# Mutations in a minibinder against a DUF1805 domain-containing protein

The target was a DUF1805 domain-containing protein, or possibly one domain of it, with this sequence: MAQVEVEINGKKEQGFEIPLPTAPLVGVYSSNGFVMCGYLNLSAAEKLGVSAAMVKGVKTVDDLLKASIQGMTKKAEEKGVKIGMTGKEALSLLS

The site combined largely hydrophobic strands with neighbouring loops and a helical patch. The binder had 64 residues and approached it with three helices and a loop.

Starting binder: SEAEEDRIAADVAKVMISIFRKFKGPMSKKQLYKIVKDLFSDVKDKKERRALVRQLRKVLAGMN

Predicted starting complex, target first:
Amino acid sequence: MAQVEVEINGKKEQGFEIPLPTAPLVGVYSSNGFVMCGYLNLSAAEKLGVSAAMVKGVKTVDDLLKASIQGMTKKAEEKGVKIGMTGKEALSLLS
Amino acid sequence: SEAEEDRIAADVAKVMISIFRKFKGPMSKKQLYKIVKDLFSDVKDKKERRALVRQLRKVLAGMN
């Protein structure tokens, strides 16, 4: 597992890159939510009531920050997360 | 190898448990197990999914 520190709005947040045989599990989490790769089951996250968003086709934390949000929970949407924004923009709203 | 797969699955379990304890506060081991299992229910590789469940149980058994 690689742990990667990421700067979002001047704050240090934690990212992770976990190599799995099919594709790496990539994510970044902050104090109030997280963005993760397509391994995340958004329906499960919605049922838990967490602020989460998902990107696809990413292999590194840097990829995730530049990737387009493909889906999010209602709590993340309430914080301003929208389809098509970058992972970095979403994380700034969740910080 | 199977040992490497087990280590990877343990890392996933530890990260996800840390995230959900932070956002949901104190949770029972049973609640954490179900949350992590459900969040990764779409993992297609059967071997990866089985290793995750095995390591998740081990990580939770070692917690207090």

Binder helix 1 lay across target F16, I18, L25, Y29, F34 and M36. Helix 2 and the following loop met the target mainly between Y39 and L48, while helix 3 reached target P21 and T22. All structures were predicted, and the changes in binding were computed from them rather than measured.

## I19L

The I19L mutant ranked level with the starting design and was not kept. In helix 1, leucine rested against target F16, Y29 and F34 just as isoleucine had, although binder L39 lost contacts. This aromatic patch appeared to accept either branching pattern in a hydrophobic side chain of this size.

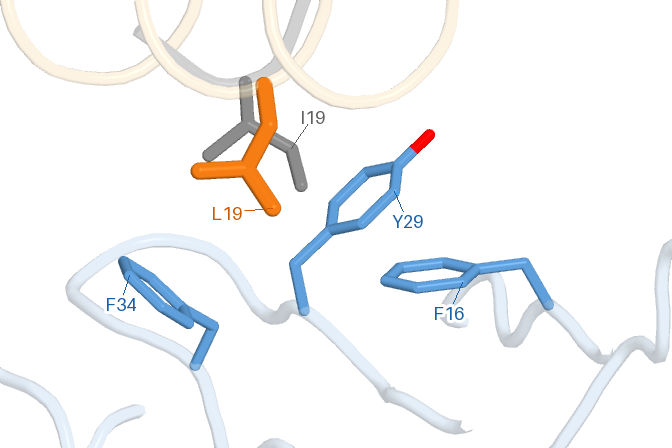
I19L is shown with target F16, Y29 and F34, with the old side chain gray, the new one orange and target residues blue. In every panel, a dashed line is a polar contact in that particular model; the text counts only contacts that most of the models share.

## D42S

D42S left the ranking essentially unchanged, and aspartate stayed. In the binder loop after helix 2, aspartate had touched target N41, whereas the smaller serine touched Y39. A negative charge therefore seemed dispensable here.

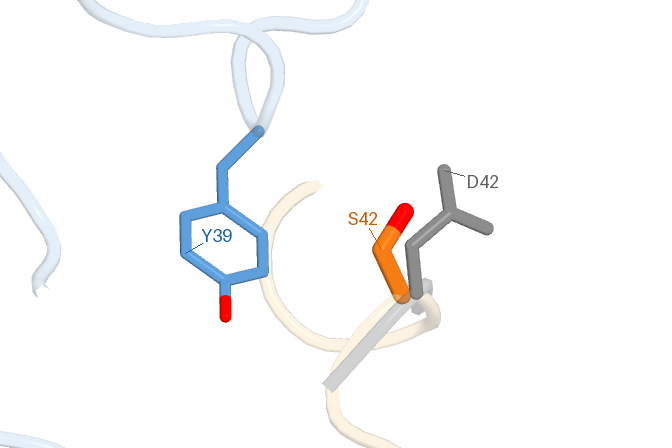
D42S is shown near target Y39, with the old binder overlaid on the new pose.

## L39A

Shortening a helix 2 side chain with L39A made no clear difference in the prediction and was not carried forward. Alanine gave up packing against target A44, A45 and L48 but kept the hydrogen bond to N41, which involved only backbone atoms. A new salt bridge between binder D38 and target K47 may have offset the loss.

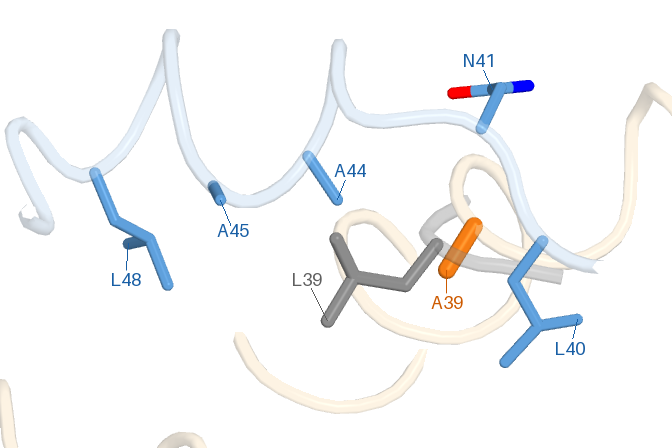
L39A is shown with target L40, N41, A44, A45 and L48.

## V15M

V15M came out about even with the start, so valine remained. This helix 1 residue had contacted target M1, F16 and I18, and methionine retained the last two. Its longer, flexible chain found no additional partner.

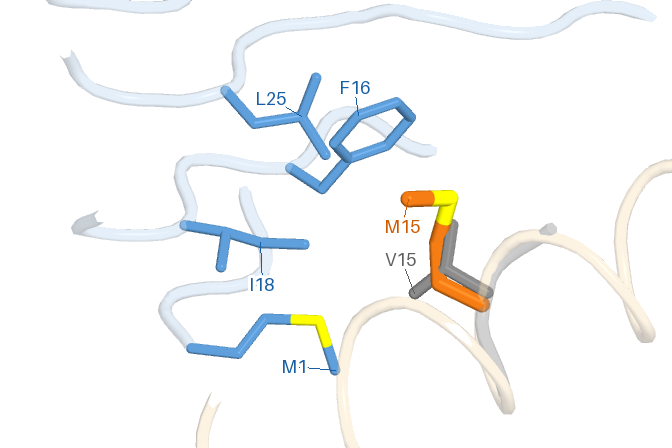
V15M is shown with target M1, F16, I18 and L25.

## F40L

The prediction placed F40L alongside the starting design, and the mutation was set aside. Phenylalanine in helix 2 had packed against target L25, M36 and Y39, which the smaller leucine only grazed. The contacts did not explain why this loss was tolerated.

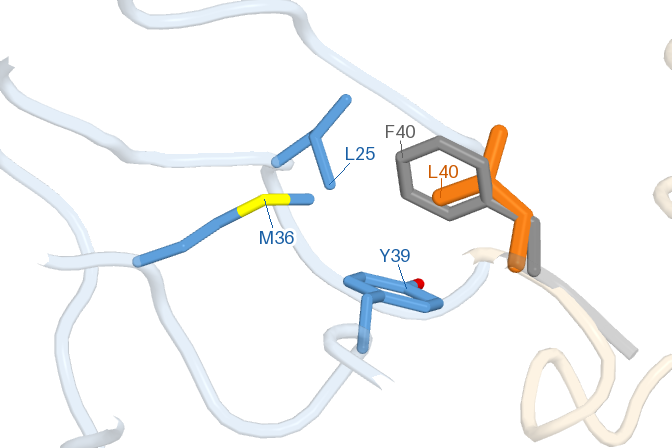
F40L is shown with target L25, M36 and Y39.

## F23N

F23N ranked neither clearly higher nor lower and was not retained. In helix 1, phenylalanine had covered the target stretch from S30 to F34. Asparagine instead formed hydrogen bonds to the backbone of target S30 and G33, suggesting that polar bonding could roughly make up for the ring's packing.

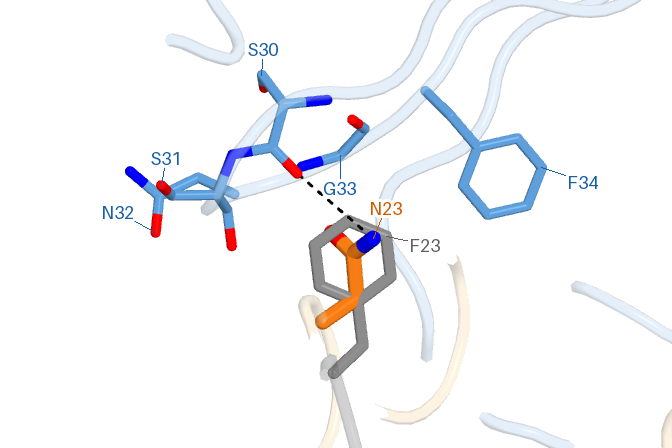
F23N is shown beside target S30 through F34.

## I35F

With I35F, the design ranked about where it had, and isoleucine stayed. Both side chains leaned on target L48 from helix 2. The larger ring reached nothing new, so extra bulk seemed to offer little here.

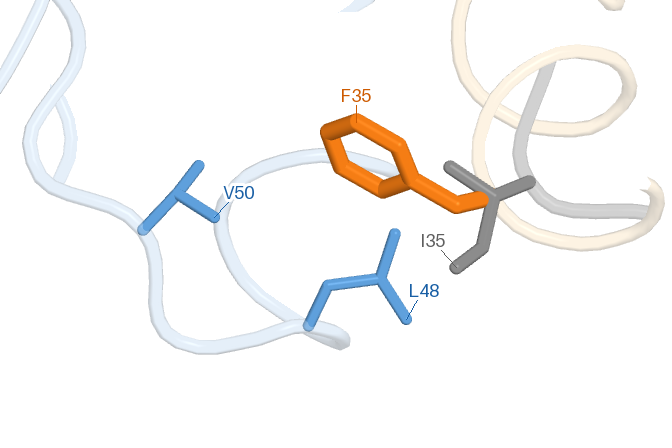
I35F is shown with target L48 and V50.

## K22E

Reversing a helix 1 charge with K22E hardly moved the ranking, and the start remained the best design so far. Lysine had only brushed target S30 and S31, and glutamate was similarly marginal against Y29 and S31. Neither charge seemed to matter much beside these uncharged residues.

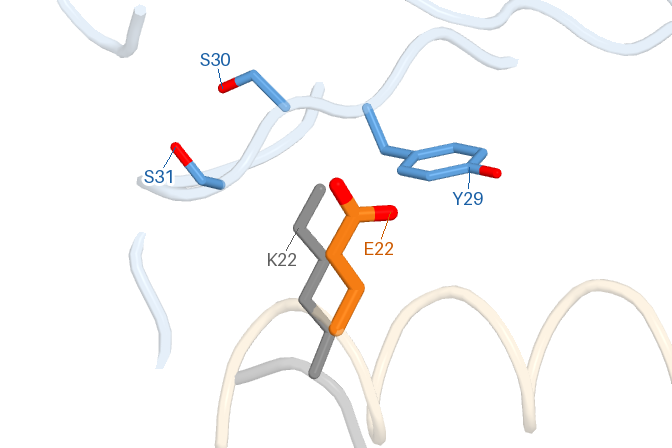
K22E is shown with target Y29, S30 and S31.

## F23L

F23L came out ahead in the prediction and became the best design so far. Leucine kept the contacts with target N32, G33 and F34, released S30 and S31, and reached V50. Binder D11 also gained a contact with target I18. Since asparagine had brought no gain, the benefit plausibly came from a compact hydrophobic side chain fitting against target F34 and V50.

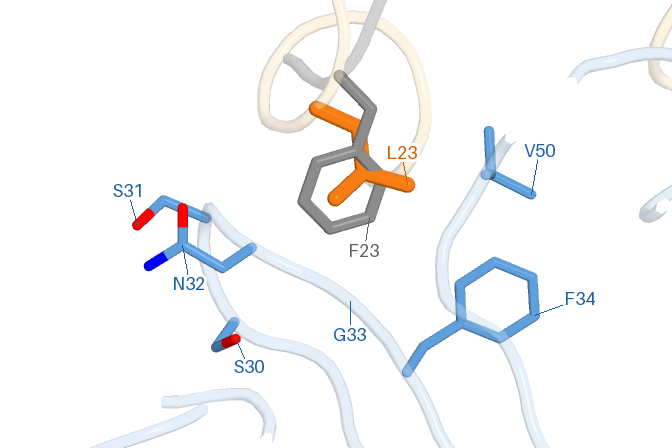
F23L is shown with target S30 through F34 and V50.

## V15Y

V15Y ranked lower than the best design so far and was dropped. Tyrosine kept target M1 and hydrogen-bonded to Q3 but lost valine's contacts with F16 and I18, and binder D11 also lost target I18. The tolerated methionine had kept both strand contacts, so leaving that hydrophobic surface was the likely cost.

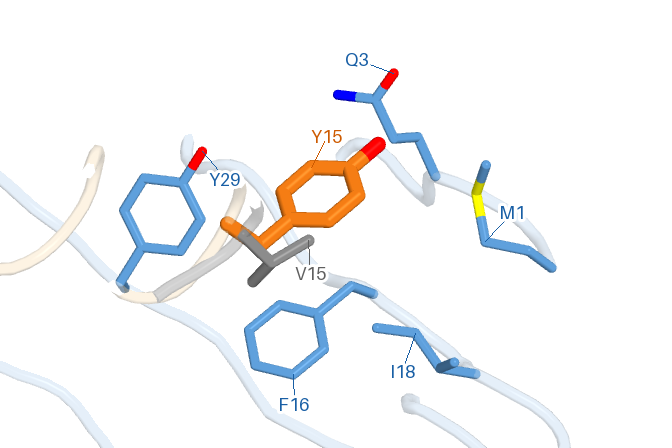
V15Y is shown with target M1, Q3, F16, I18 and Y29.

## V12I, D42A and E48S

The mutant combining V12I, D42A and E48S came out behind and was not kept. In helix 1, isoleucine preserved valine's contacts with target I18 and L25. Alanine lost the hydrogen bond that binder D42 now made to target N41. In helix 3, the short serine lost glutamate's packing against target P21 and its hydrogen bonds to T22. These polar losses were a plausible cause, although no mutation was isolated.

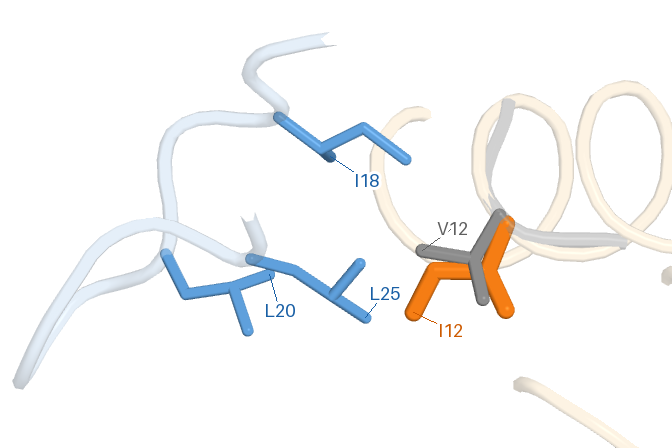
V12I is shown with target I18, L20 and L25.

## I8N

I8N ranked far higher and joined F23L in the best design so far. In helix 1, isoleucine had rested on target L20, whereas asparagine lay against I18 and P19 and hydrogen-bonded to the P19 backbone. Its amide probably satisfied an exposed carbonyl, which a hydrocarbon side chain cannot do. Binder E5 and V12 also gained contacts with target P21 and L20, respectively, and binder E48 added a hydrogen bond to target Y39.

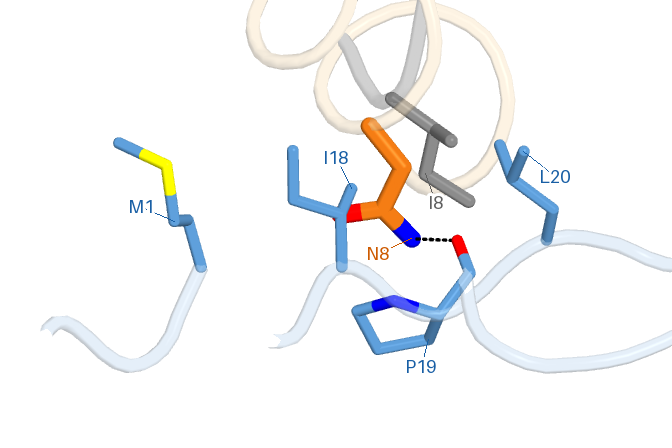
I8N is shown with target M1, I18, P19 and L20.

## I35G

I35G came out roughly level with the best design so far and was not adopted. Removing the side chain nearly eliminated its contact with target L48. As phenylalanine had also made little difference, this helix 2 contact appeared peripheral.

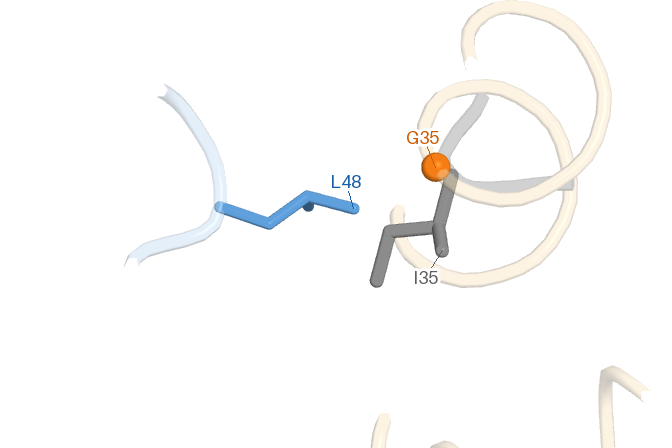
I35G is shown beside target L48.

## V12A

The ranking held about steady with V12A, and valine was retained. Alanine still met target L20 but no longer reached I18 or L25. The contacts gave no clear reason why this reduced hydrophobic packing cost so little.

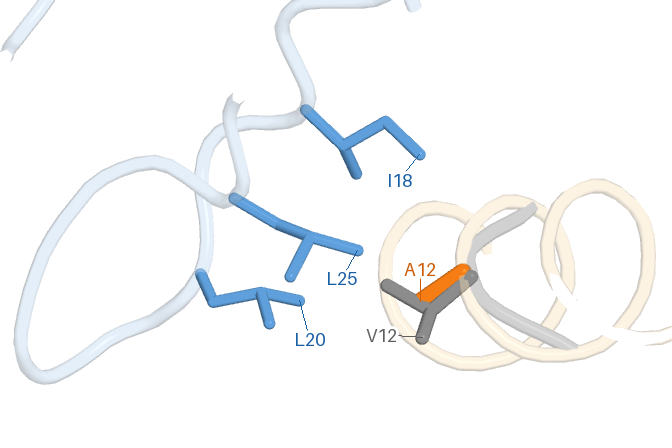
V12A is shown with target I18, L20 and L25.

## F40L, D42I and E48Q

Together, F40L, D42I and E48Q came out far behind in the prediction and were discarded. Leucine again only skimmed target L25, M36 and Y39. Isoleucine exchanged aspartate's hydrogen bond to target N41 for packing against Y39. Glutamine lost glutamate's hydrogen bonds to target T22 and Y39 and most of its packing. F40L alone had been tolerated in the starting design, so the cost may have come from the lost hydrogen bonds or from weakening neighbouring contacts at once.

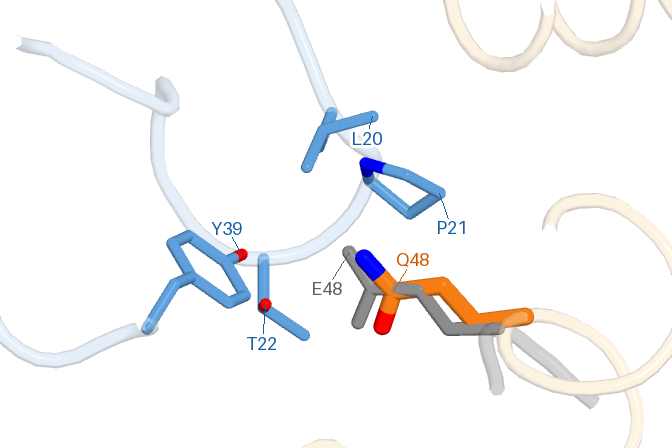
E48Q is shown with target L20, P21, T22 and Y39.

## E5L, S18T and F20L

The helix 1 mutant carrying E5L, S18T and F20L ranked higher and became the best design so far. Leucine at position 5 kept the contact with target P21, offering a nonpolar partner to the proline ring. Threonine, with its extra methyl group, settled against target Y29, which serine had scarcely reached. Leucine at position 20 gave up the ring's packing against target F34, L48 and V50, only grazing L48. The first two changes may have outweighed that loss, but none of the three could be credited individually.

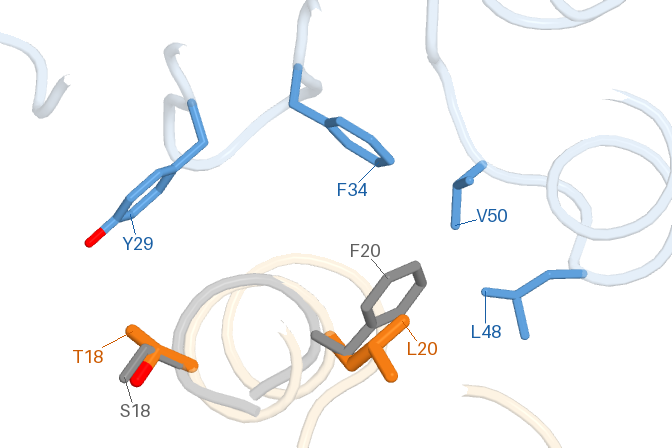
F20L and S18T are shown with target Y29, F34, L48 and V50.

## L5I, K24Y and E48Y

Combining L5I, K24Y and E48Y gave a mutant that ranked far lower and was not kept. Isoleucine lost target P21. In helix 1, Y24 kept target V50 but traded lysine's backbone hydrogen bond partner, target L48, for S51. Binder Y48 touched only target L20, losing the network with P21, T22 and Y39. Every mutant replacing E48 had ranked lower, which suggested that this network mattered, although each carried other mutations.

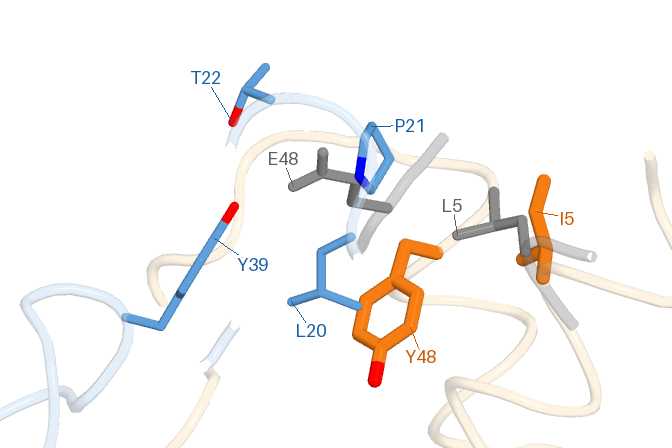
E48Y and L5I are shown with target L20, P21, T22 and Y39.

## L5V

L5V ranked on a par with the best design so far, and leucine stayed. Valine maintained the contact with target P21, so a smaller hydrophobic side chain seemed sufficient.

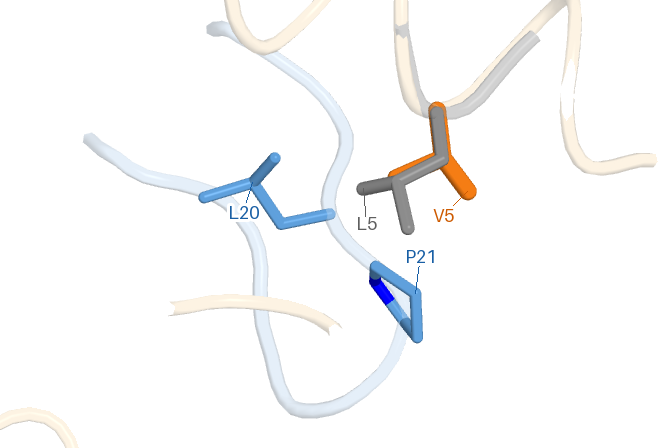
L5V is shown with target L20 and P21.

## The best design and what the predictions favored

The best design overall carried E5L, I8N, S18T, F20L and F23L. It ranked far higher than the start, and its interface was predicted with confidence.

Final binder: SEAELDRNAADVAKVMITILRKLKGPMSKKQLYKIVKDLFSDVKDKKERRALVRQLRKVLAGMN

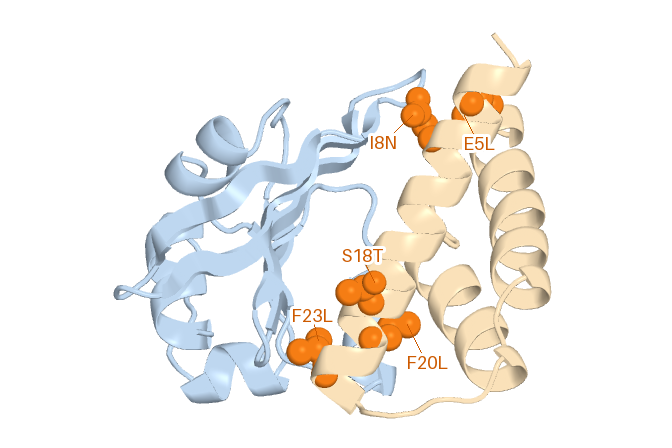
The final complex is shown with the target pale blue, the binder pale orange and side chains that differ from the start as orange spheres.

The predictions favored a hydrophobic helix face, with binder V12, V15, M16 and I19 covering the target's strands, bordered by hydrogen bonds. The clearest preferences were for asparagine at binder position 8, bonding to the target P19 backbone, and leucine at 23, against target F34 and V50. Glutamate at 48, bonding to target T22 and Y39, also appeared important, although the evidence came only from combined mutations. Binder L5, T18 and L20 were favored as a group.

Binder positions 12, 22, 35, 39, 40 and 42 each tolerated the single mutations tried. The predictions argued against tyrosine at 15, which left target F16 and I18, and against combinations that removed the hydrogen bonds of binder E48 along with those of D42 or K24.